# Tuning a helical minibinder against an H15 domain protein

The target is an H15 domain-containing protein from Onchocercidae, and its sequence here may cover just one domain.

Target: MGGLTTKSSKKQSGTPGTPKARSKKQGKKIAKTHPSYSQMIKEAISALKDRKGSSRVAILKYISTRYQLGDNGKRVHSQLRLAIKKGIASGKFTLAKGAGVNGSFRLD

The starting design is a 72-residue minibinder: SFSPEEERRMIRMANRFLDRARRMSIDELRRLLRRIERILPAASPEKADELALQYLVYLQVLMRKERRAANQ

Backbone model:
């Protein structure tokens, strides 16, 4: 329920090293502002370089600061959880510590 | 994915977290996010899902507040 404003200001301003513009328009529809969740997870794990693996919240923090994931946090949570589960099952991610989606993950 | 019941429960929790996060200061949100980072590794699977959802909602609100403060 938004009722709200979003005075989203999206211009290229402010943040060196972040090519994403901070546009200020609502109503602008972009089909996709980020790669697949599987791809974003791979980028996060690679960038974090944690030898003990990267946790779900560490990955989430990284991708949230780098990409526009949308305002629906419950959807972002569900999509990330699903992509991690699928990636472990398919071998794209390796569980370094812990169990399942609440462990730490590395790339193979 | 989640069952329909679990999805509705997650939506209700996310809305409660959002309402609470909107009332918190940047410093309060930072402290809570650090607390979640510390306790998550030992949490049960179900609790970990709840904590990860809370983390995400609080982080998104924190980032919006930080962005507004930086753009003033």
């Amino acid at each position: 329920m938004g009722g709200l404003t979003t005075k989203s200001s999206k211009k290229q301003s402010g943040t060196p090293g972040t090519p994403k513009a901070r546009s200020k328009k609502q109503g602008k529809k972009i089909a996709k502002t980020h790669p697949s969740y599987s791809q974003m997870i791979k980028e996060a794990i690679s960038a974090l370089k944690d030898r003990k693996g990267s946790s779900r919240v560490a990955i989430l923090k990284y991708i949230s600061t780098r990409y526009q994931l949308g305002d629906n946090g419950k959807r972002v949570h569900s999509q990330l959880r699903l992509a991690i589960k699928k990636g472990i099952a398919s071998g794209k991610f390796t569980l370094a510590k812990g169990a399942g989606v609440n462990g730490s993950f590395r790339l193979d | 994915s989640f069952s329909p019941e679990e999805e509705r429960r997650m939506i209700r929790m996310a809305n409660r977290f959002l309402d609470r996060a909107r009332r918190m200061s940047i410093d309060e949100l930072r402290r809570l996010l650090r607390r979640i980072e510390r306790i998550l590794p030992a949490a049960s699977p179900e609790k970990a899902d709840e904590l990860a959802l809370q983390y995400l909602v609080y982080l998104q609100v924190l980032m919006r507040k930080e962005r507004r403060a930086a753009n003033q």

The binder's third helix supplies most of the interface. Near its beginning, D49 forms salt bridges with the target's R56 and R81. Farther along, binder residues Y55, L56 and L59 cover a patch that includes the target's V57, L60, K61 and V76, while R64 pairs with the target's D71. The first helix rests against the target's K74, and the second reaches its V57.

All structures and outcomes here come from computer prediction, not from lab measurement. Each trial changes the current lead, the best design up to that point, and is judged against it.

## 1. E to D at position 7

E7, in the binder's first helix, has no consistent contact with the target. Shortening it to aspartate is predicted to be beneficial, and the change is kept. D7 forms a salt bridge with the target's K74. Both side chains are acidic, so the gain probably comes from where the shorter one holds its charge.

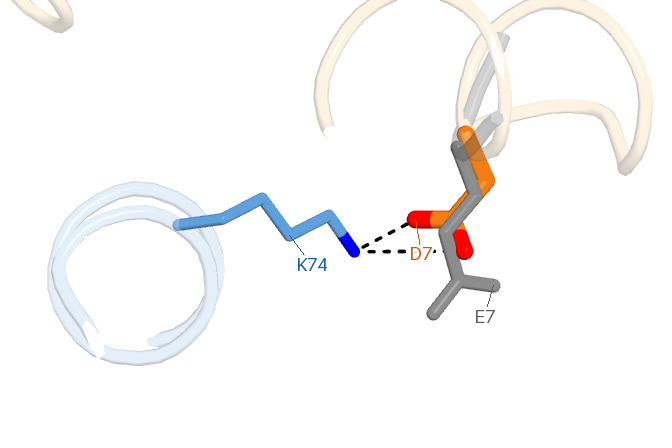
E to D at position 7 beside the target's K74, with old side chains in gray, new ones in orange and target residues in blue throughout the close-ups. Here and below, any dashes link polar atoms that lie close in one sampled model; only those that persist from model to model count as bonds in the text.

## 2. I to S at position 11

One helical turn along, the binder's I11 leans against the same lysine, K74. Serine here is predicted to be beneficial and joins the current lead. Its hydroxyl makes a hydrogen bond to K74. That may account for the gain, although a lysine can suit either kind of neighbor, with its greasy stem and charged tip.

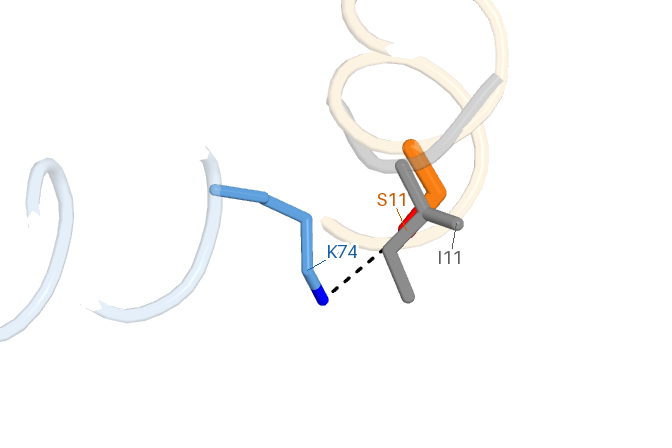
I to S at position 11, with the target's K74.

## 3. P to Q at position 45

The binder's P45, at the start of the third helix, hydrogen-bonds to the target's N102 through a backbone contact. The change to glutamine is predicted to be neutral, so proline stays. Q45 only grazes the target's A99, G100 and N102, and the hydrogen bond is gone. This contact at the rim seems dispensable.

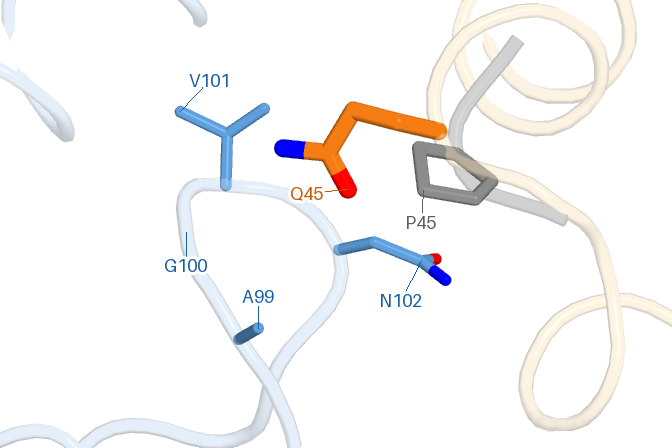
P to Q at position 45, with the target's A99, G100, V101 and N102.

## 4. M to N at position 10

M10, in the binder's first helix, brushes the target's K74 and H77. Asparagine is predicted to be neutral and is not adopted. N10 settles against K74, and the binder's F2 picks up the target's H77 and S78. Extra contacts do not necessarily make a better design.

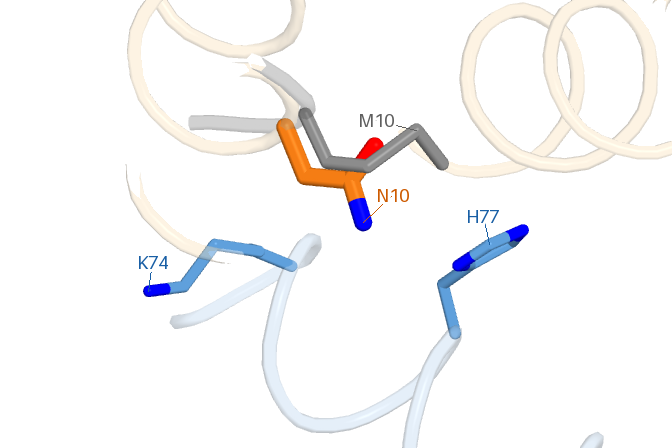
M to N at position 10, with the target's K74 and H77.

## 5. D to A at position 49

The binder's D49 forms salt bridges with the target's R56 and R81, lies against R81, and has a backbone hydrogen bond with H77. Alanine is predicted to be strongly deleterious, and D49 stays. The variant cannot be placed on the target with confidence. A methyl group offers the arginines no countercharge, so the change likely removes an anchor.

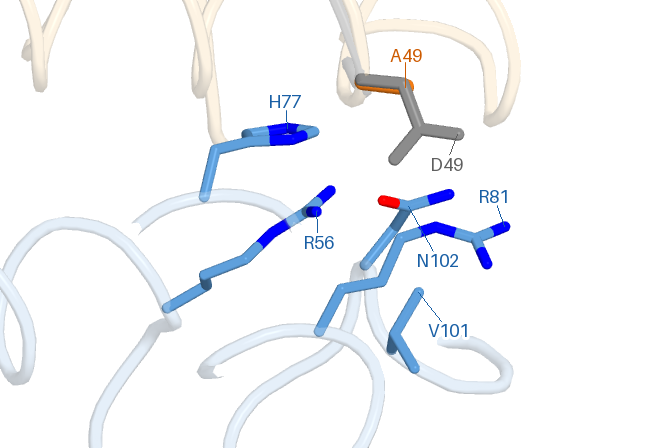
D to A at position 49, laid onto the earlier design's pose, with the target's R56, H77, R81, V101 and N102.

## 6. Y to F at position 55

In the current lead, Y55 on the third helix rests on the target's V57. Removing its hydroxyl is predicted to be beneficial, and phenylalanine is carried forward. F55 touches both V57 and K61, while the binder's L53 gains contact with the target's K74. A wholly nonpolar ring probably sits more comfortably against the valine and the lysine's hydrocarbon stem.

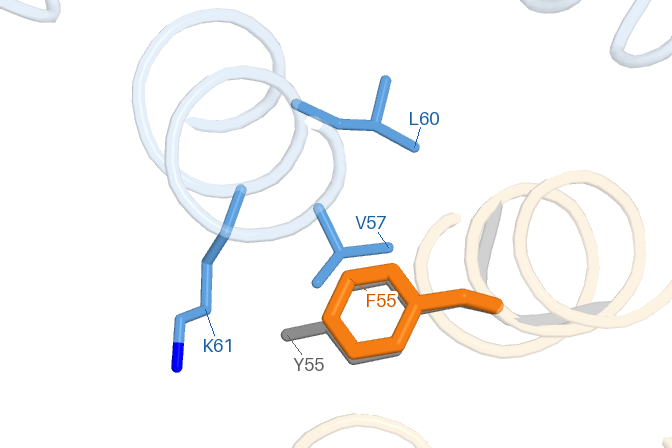
Y to F at position 55, with the target's V57, L60 and K61.

## 7. F to Y at position 17

F17, in the binder's first helix, makes no lasting contact with the target. Adding a hydroxyl is predicted to be neutral, leaving the current lead as it is. Y17 stays clear of the target too, presumably too far away for the new group to matter.

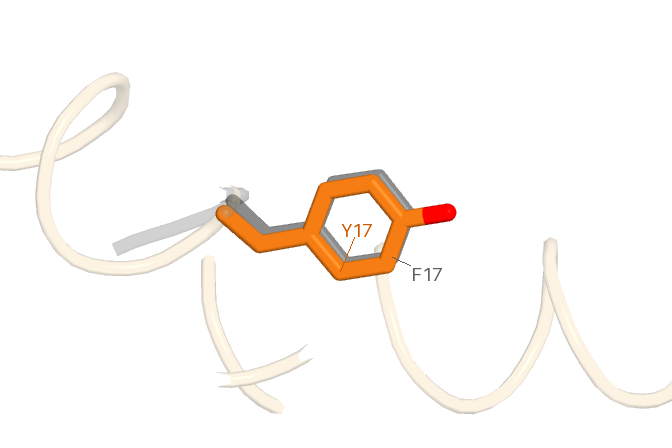
F to Y at position 17, with no target residue close enough to draw.

## 8. L to V at position 56

The binder's L56 sits midway along the third helix, among the target's L60, G73, V76 and H77. The smaller valine is predicted to be beneficial and enters the current lead.

V56 keeps the same partners, and the differences appear elsewhere. The binder's F55 reaches the target's L60, E37 on the second helix meets K61, and the S11 hydrogen bond to K74, which had lapsed, returns. A compact nonpolar side chain may let the surrounding surfaces fit together better.

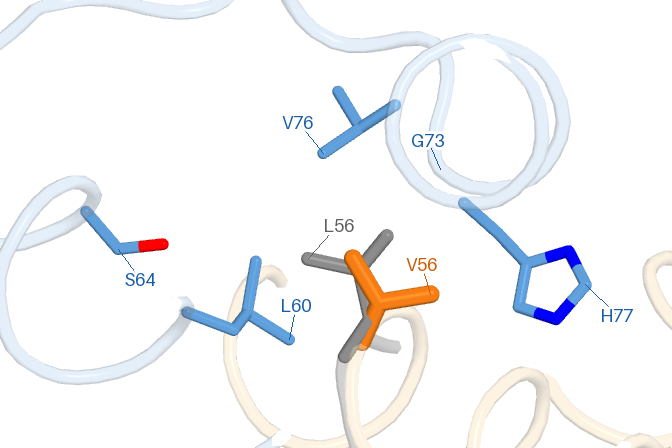
L to V at position 56, with the target's L60, S64, G73, V76 and H77.

## 9. R to Y at position 64

Late in the third helix, the binder's R64 forms a salt bridge with the target's D71. The change to tyrosine is predicted to be neutral and is set aside. Y64 finds no regular partner, though the binder's Q60 now touches D71. The salt bridge may be worth little because it lies at the edge, where water can compete for both charges.

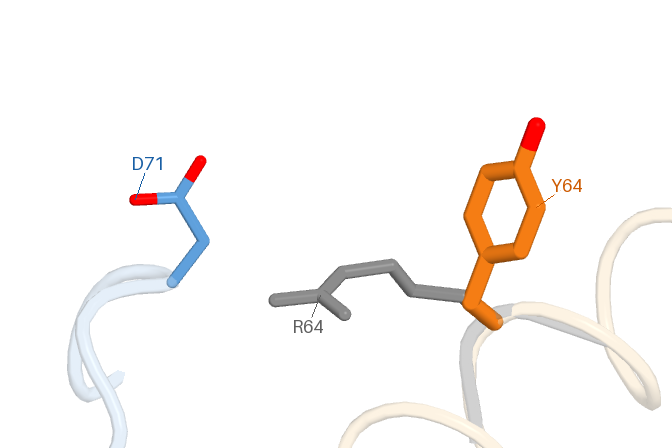
R to Y at position 64, with the target's D71.

## 10. S to I at position 11

The binder's S11 hydrogen-bonds to the target's K74, and this change restores the original isoleucine. It is predicted to be neutral, so serine remains. I11 lies against K74 again, while binder residues E37, V56 and L59 lose contact with the target's K61, H77 and L60, respectively.

The contacts do not explain why serine's earlier advantage disappears. Positions 55 and 56 have changed since then, so its value may depend on the rest of the design.

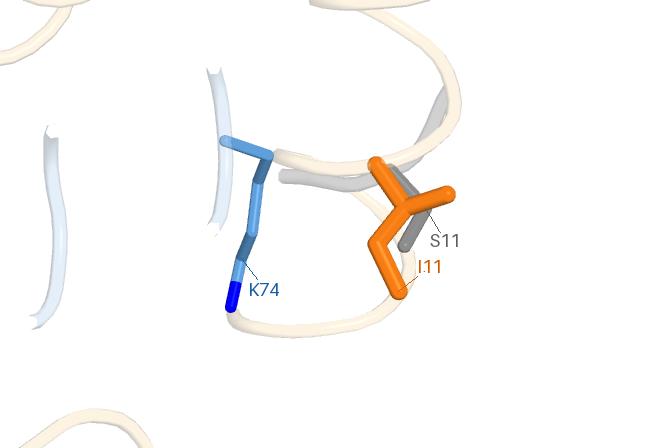
S to I at position 11, with the target's K74.

## 11. D to V at position 49

This trial puts a branched, nonpolar side chain in place of the binder's D49, the partner of the target's R56, R81 and H77. The prediction is strongly deleterious, and aspartate is retained. No reliable bound arrangement emerges. Valine is close to aspartate in size, which suggests that filling the space cannot replace the charge.

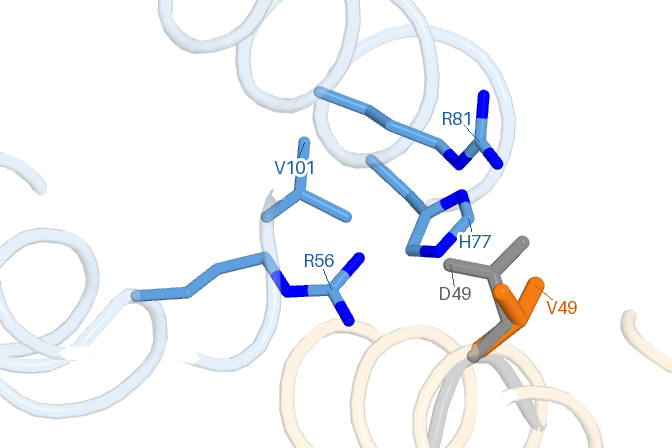
D to V at position 49, laid onto the earlier design's pose, with the target's R56, H77, R81 and V101.

## 12. D to H at position 49

Here a polar ring replaces the binder's D49 beside the target's R56 and R81. Histidine is predicted to be strongly deleterious and is dropped. Its complex has no dependable placement either. Histidine can hydrogen-bond, but it is bulkier and lacks a negative charge, the feature missing from alanine and valine as well.

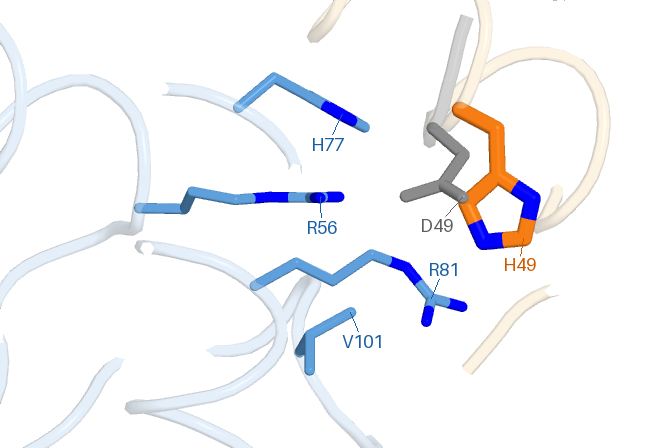
D to H at position 49, laid onto the earlier design's pose, with the target's R56, H77, R81 and V101.

## 13. F to I at position 55

The binder's F55 now spans the target's V57, L60 and K61. Isoleucine is predicted to be strongly deleterious, so the ring stays. I55 reaches only V57. The binder's S11 and L53 also let go of the target's K74, E37 shifts from K61 to V57, and D49 gains a hydrogen bond to H77. Being hydrophobic is apparently not enough, and this patch seems to need the breadth of an aromatic ring.

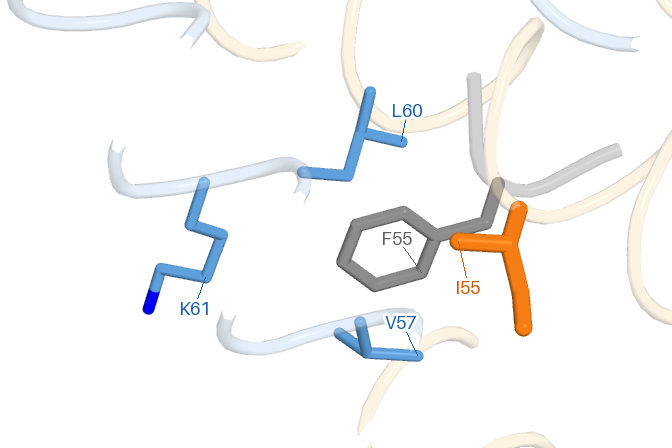
F to I at position 55, with the target's V57, L60 and K61.

## 14. A to L at position 48

A48, early in the binder's third helix, touches the target's loop residue N102. Enlarging it to leucine is predicted to be deleterious, and alanine is kept. L48 still touches N102, while the binder's S11 takes over from M10 in resting against the target's K74. These contacts give no clear cause, though a bulky, greasy group may fit poorly beside the polar loop residue.

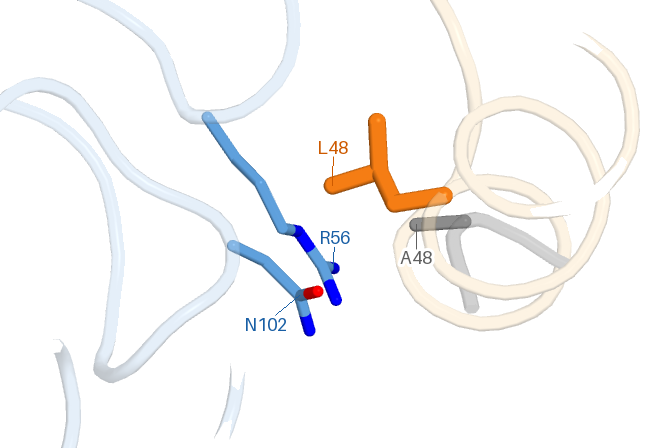
A to L at position 48, with the target's R56 and N102.

## 15. A to E at position 52

The binder's A52, one turn from D49, lies against the target's R56. Glutamate is predicted to be deleterious and does not go forward. E52 touches R56 and H77 and forms a salt bridge with R56. However, D49 loses its own bridge to that arginine, while gaining a hydrogen bond to H77. The new acid appears to compete with the existing anchor.

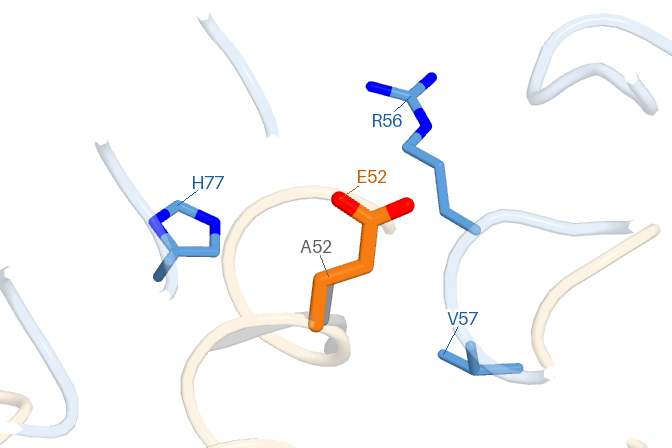
A to E at position 52, with the target's R56, V57 and H77.

## 16. R to S at position 64

A small polar residue replaces the binder's R64, which pairs with the target's D71. The change is predicted to be neutral, and arginine remains. S64 has no stable contact with the target, and the binder's E37 slips off K61. With both tyrosine and serine tolerated, the D71 salt bridge looks optional.

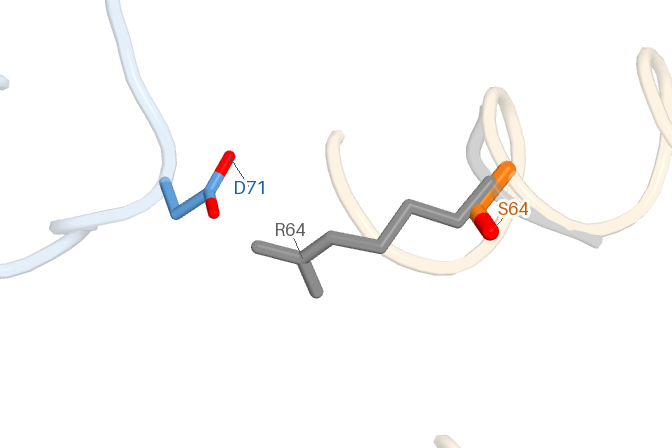
R to S at position 64, with the target's D71.

## 17. V to N at position 56

The binder's V56 nestles among the target's L60, G73, V76 and H77. Asparagine, similar in size but polar, is predicted to be deleterious, so valine stays.

N56 has the same neighbors, but the interface shifts around it. The binder's D49 loses its backbone hydrogen bond with H77, and Q60 trades the target's G70 and G73 backbone for S64. Binder residues A14 and V57 gain contact with the target's K74 and G73, respectively. The likely cost is burying an amide in a largely nonpolar site.

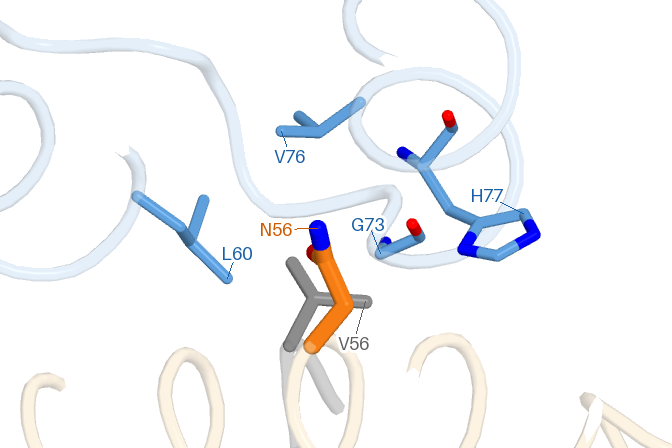
V to N at position 56, with the target's L60, G73, V76 and H77.

## 18. Q to H at position 60

Q60, on the binder's third helix, hydrogen-bonds to the backbone of the target's G70 and G73. Histidine is predicted to be neutral and is not taken up. H60 bonds to the target's S64 instead. The binder's S11 now touches K74 without a hydrogen bond, and M10 and E37 lose K74 and K61. One polar contact may be standing in for another at position 60.

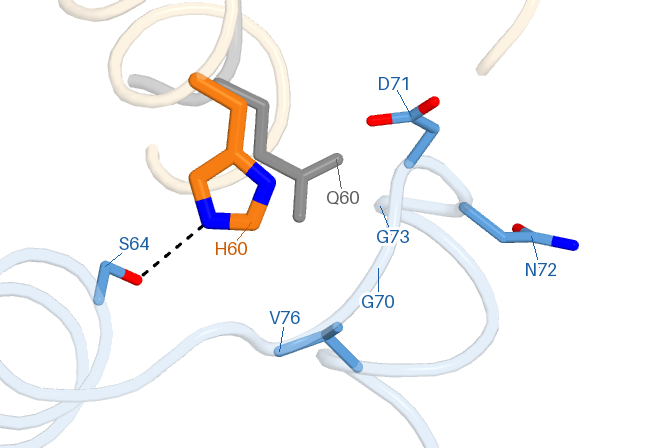
Q to H at position 60, with the target's S64, G70, D71, N72, G73 and V76.

## The final design

The best design overall is the one from trial 8: SFSPEEDRRMSRMANRFLDRARRMSIDELRRLLRRIERILPAASPEKADELALQFVVYLQVLMRKERRAANQ

It carries E to D at position 7, I to S at position 11, Y to F at position 55 and L to V at position 56. It is predicted to be far better than the start, and its interface is modelled with confidence.

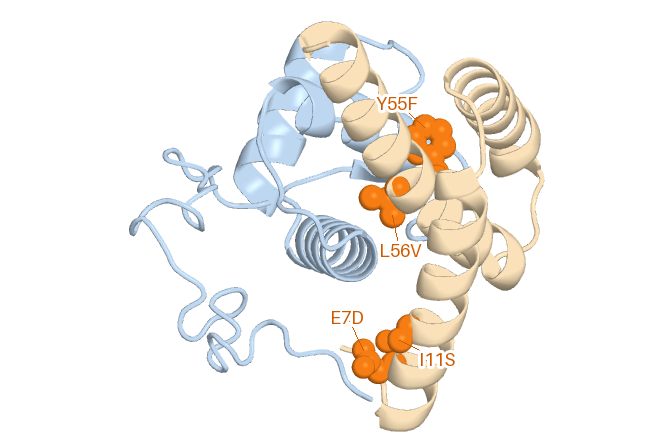
The whole final complex, with the target in pale blue, the binder in pale orange and the side chains that differ from the start as orange spheres.

## What this target wants

The predictions favor a third helix that combines a charged anchor with a well-fitted nonpolar patch. The anchor is aspartate at binder position 49, facing the target's R56 and R81. Position 55 does best with phenylalanine across the target's V57, L60 and K61. Position 56 prefers compact, nonpolar valine against the target's L60, G73, V76 and H77.

On the first helix, the predictions favor aspartate at position 7 to pair with the target's K74, while serine's advantage at position 11 depends on context. Binder positions 10, 17, 45, 60 and 64 tolerate the replacements tried.

The changes to avoid, going by these predictions, are removing the charge at position 49, giving up the ring at 55 and burying a polar group at 56. Positions 48 and 52 are best left as alanine, since leucine at 48 and a competing acid at 52 are each predicted to be deleterious.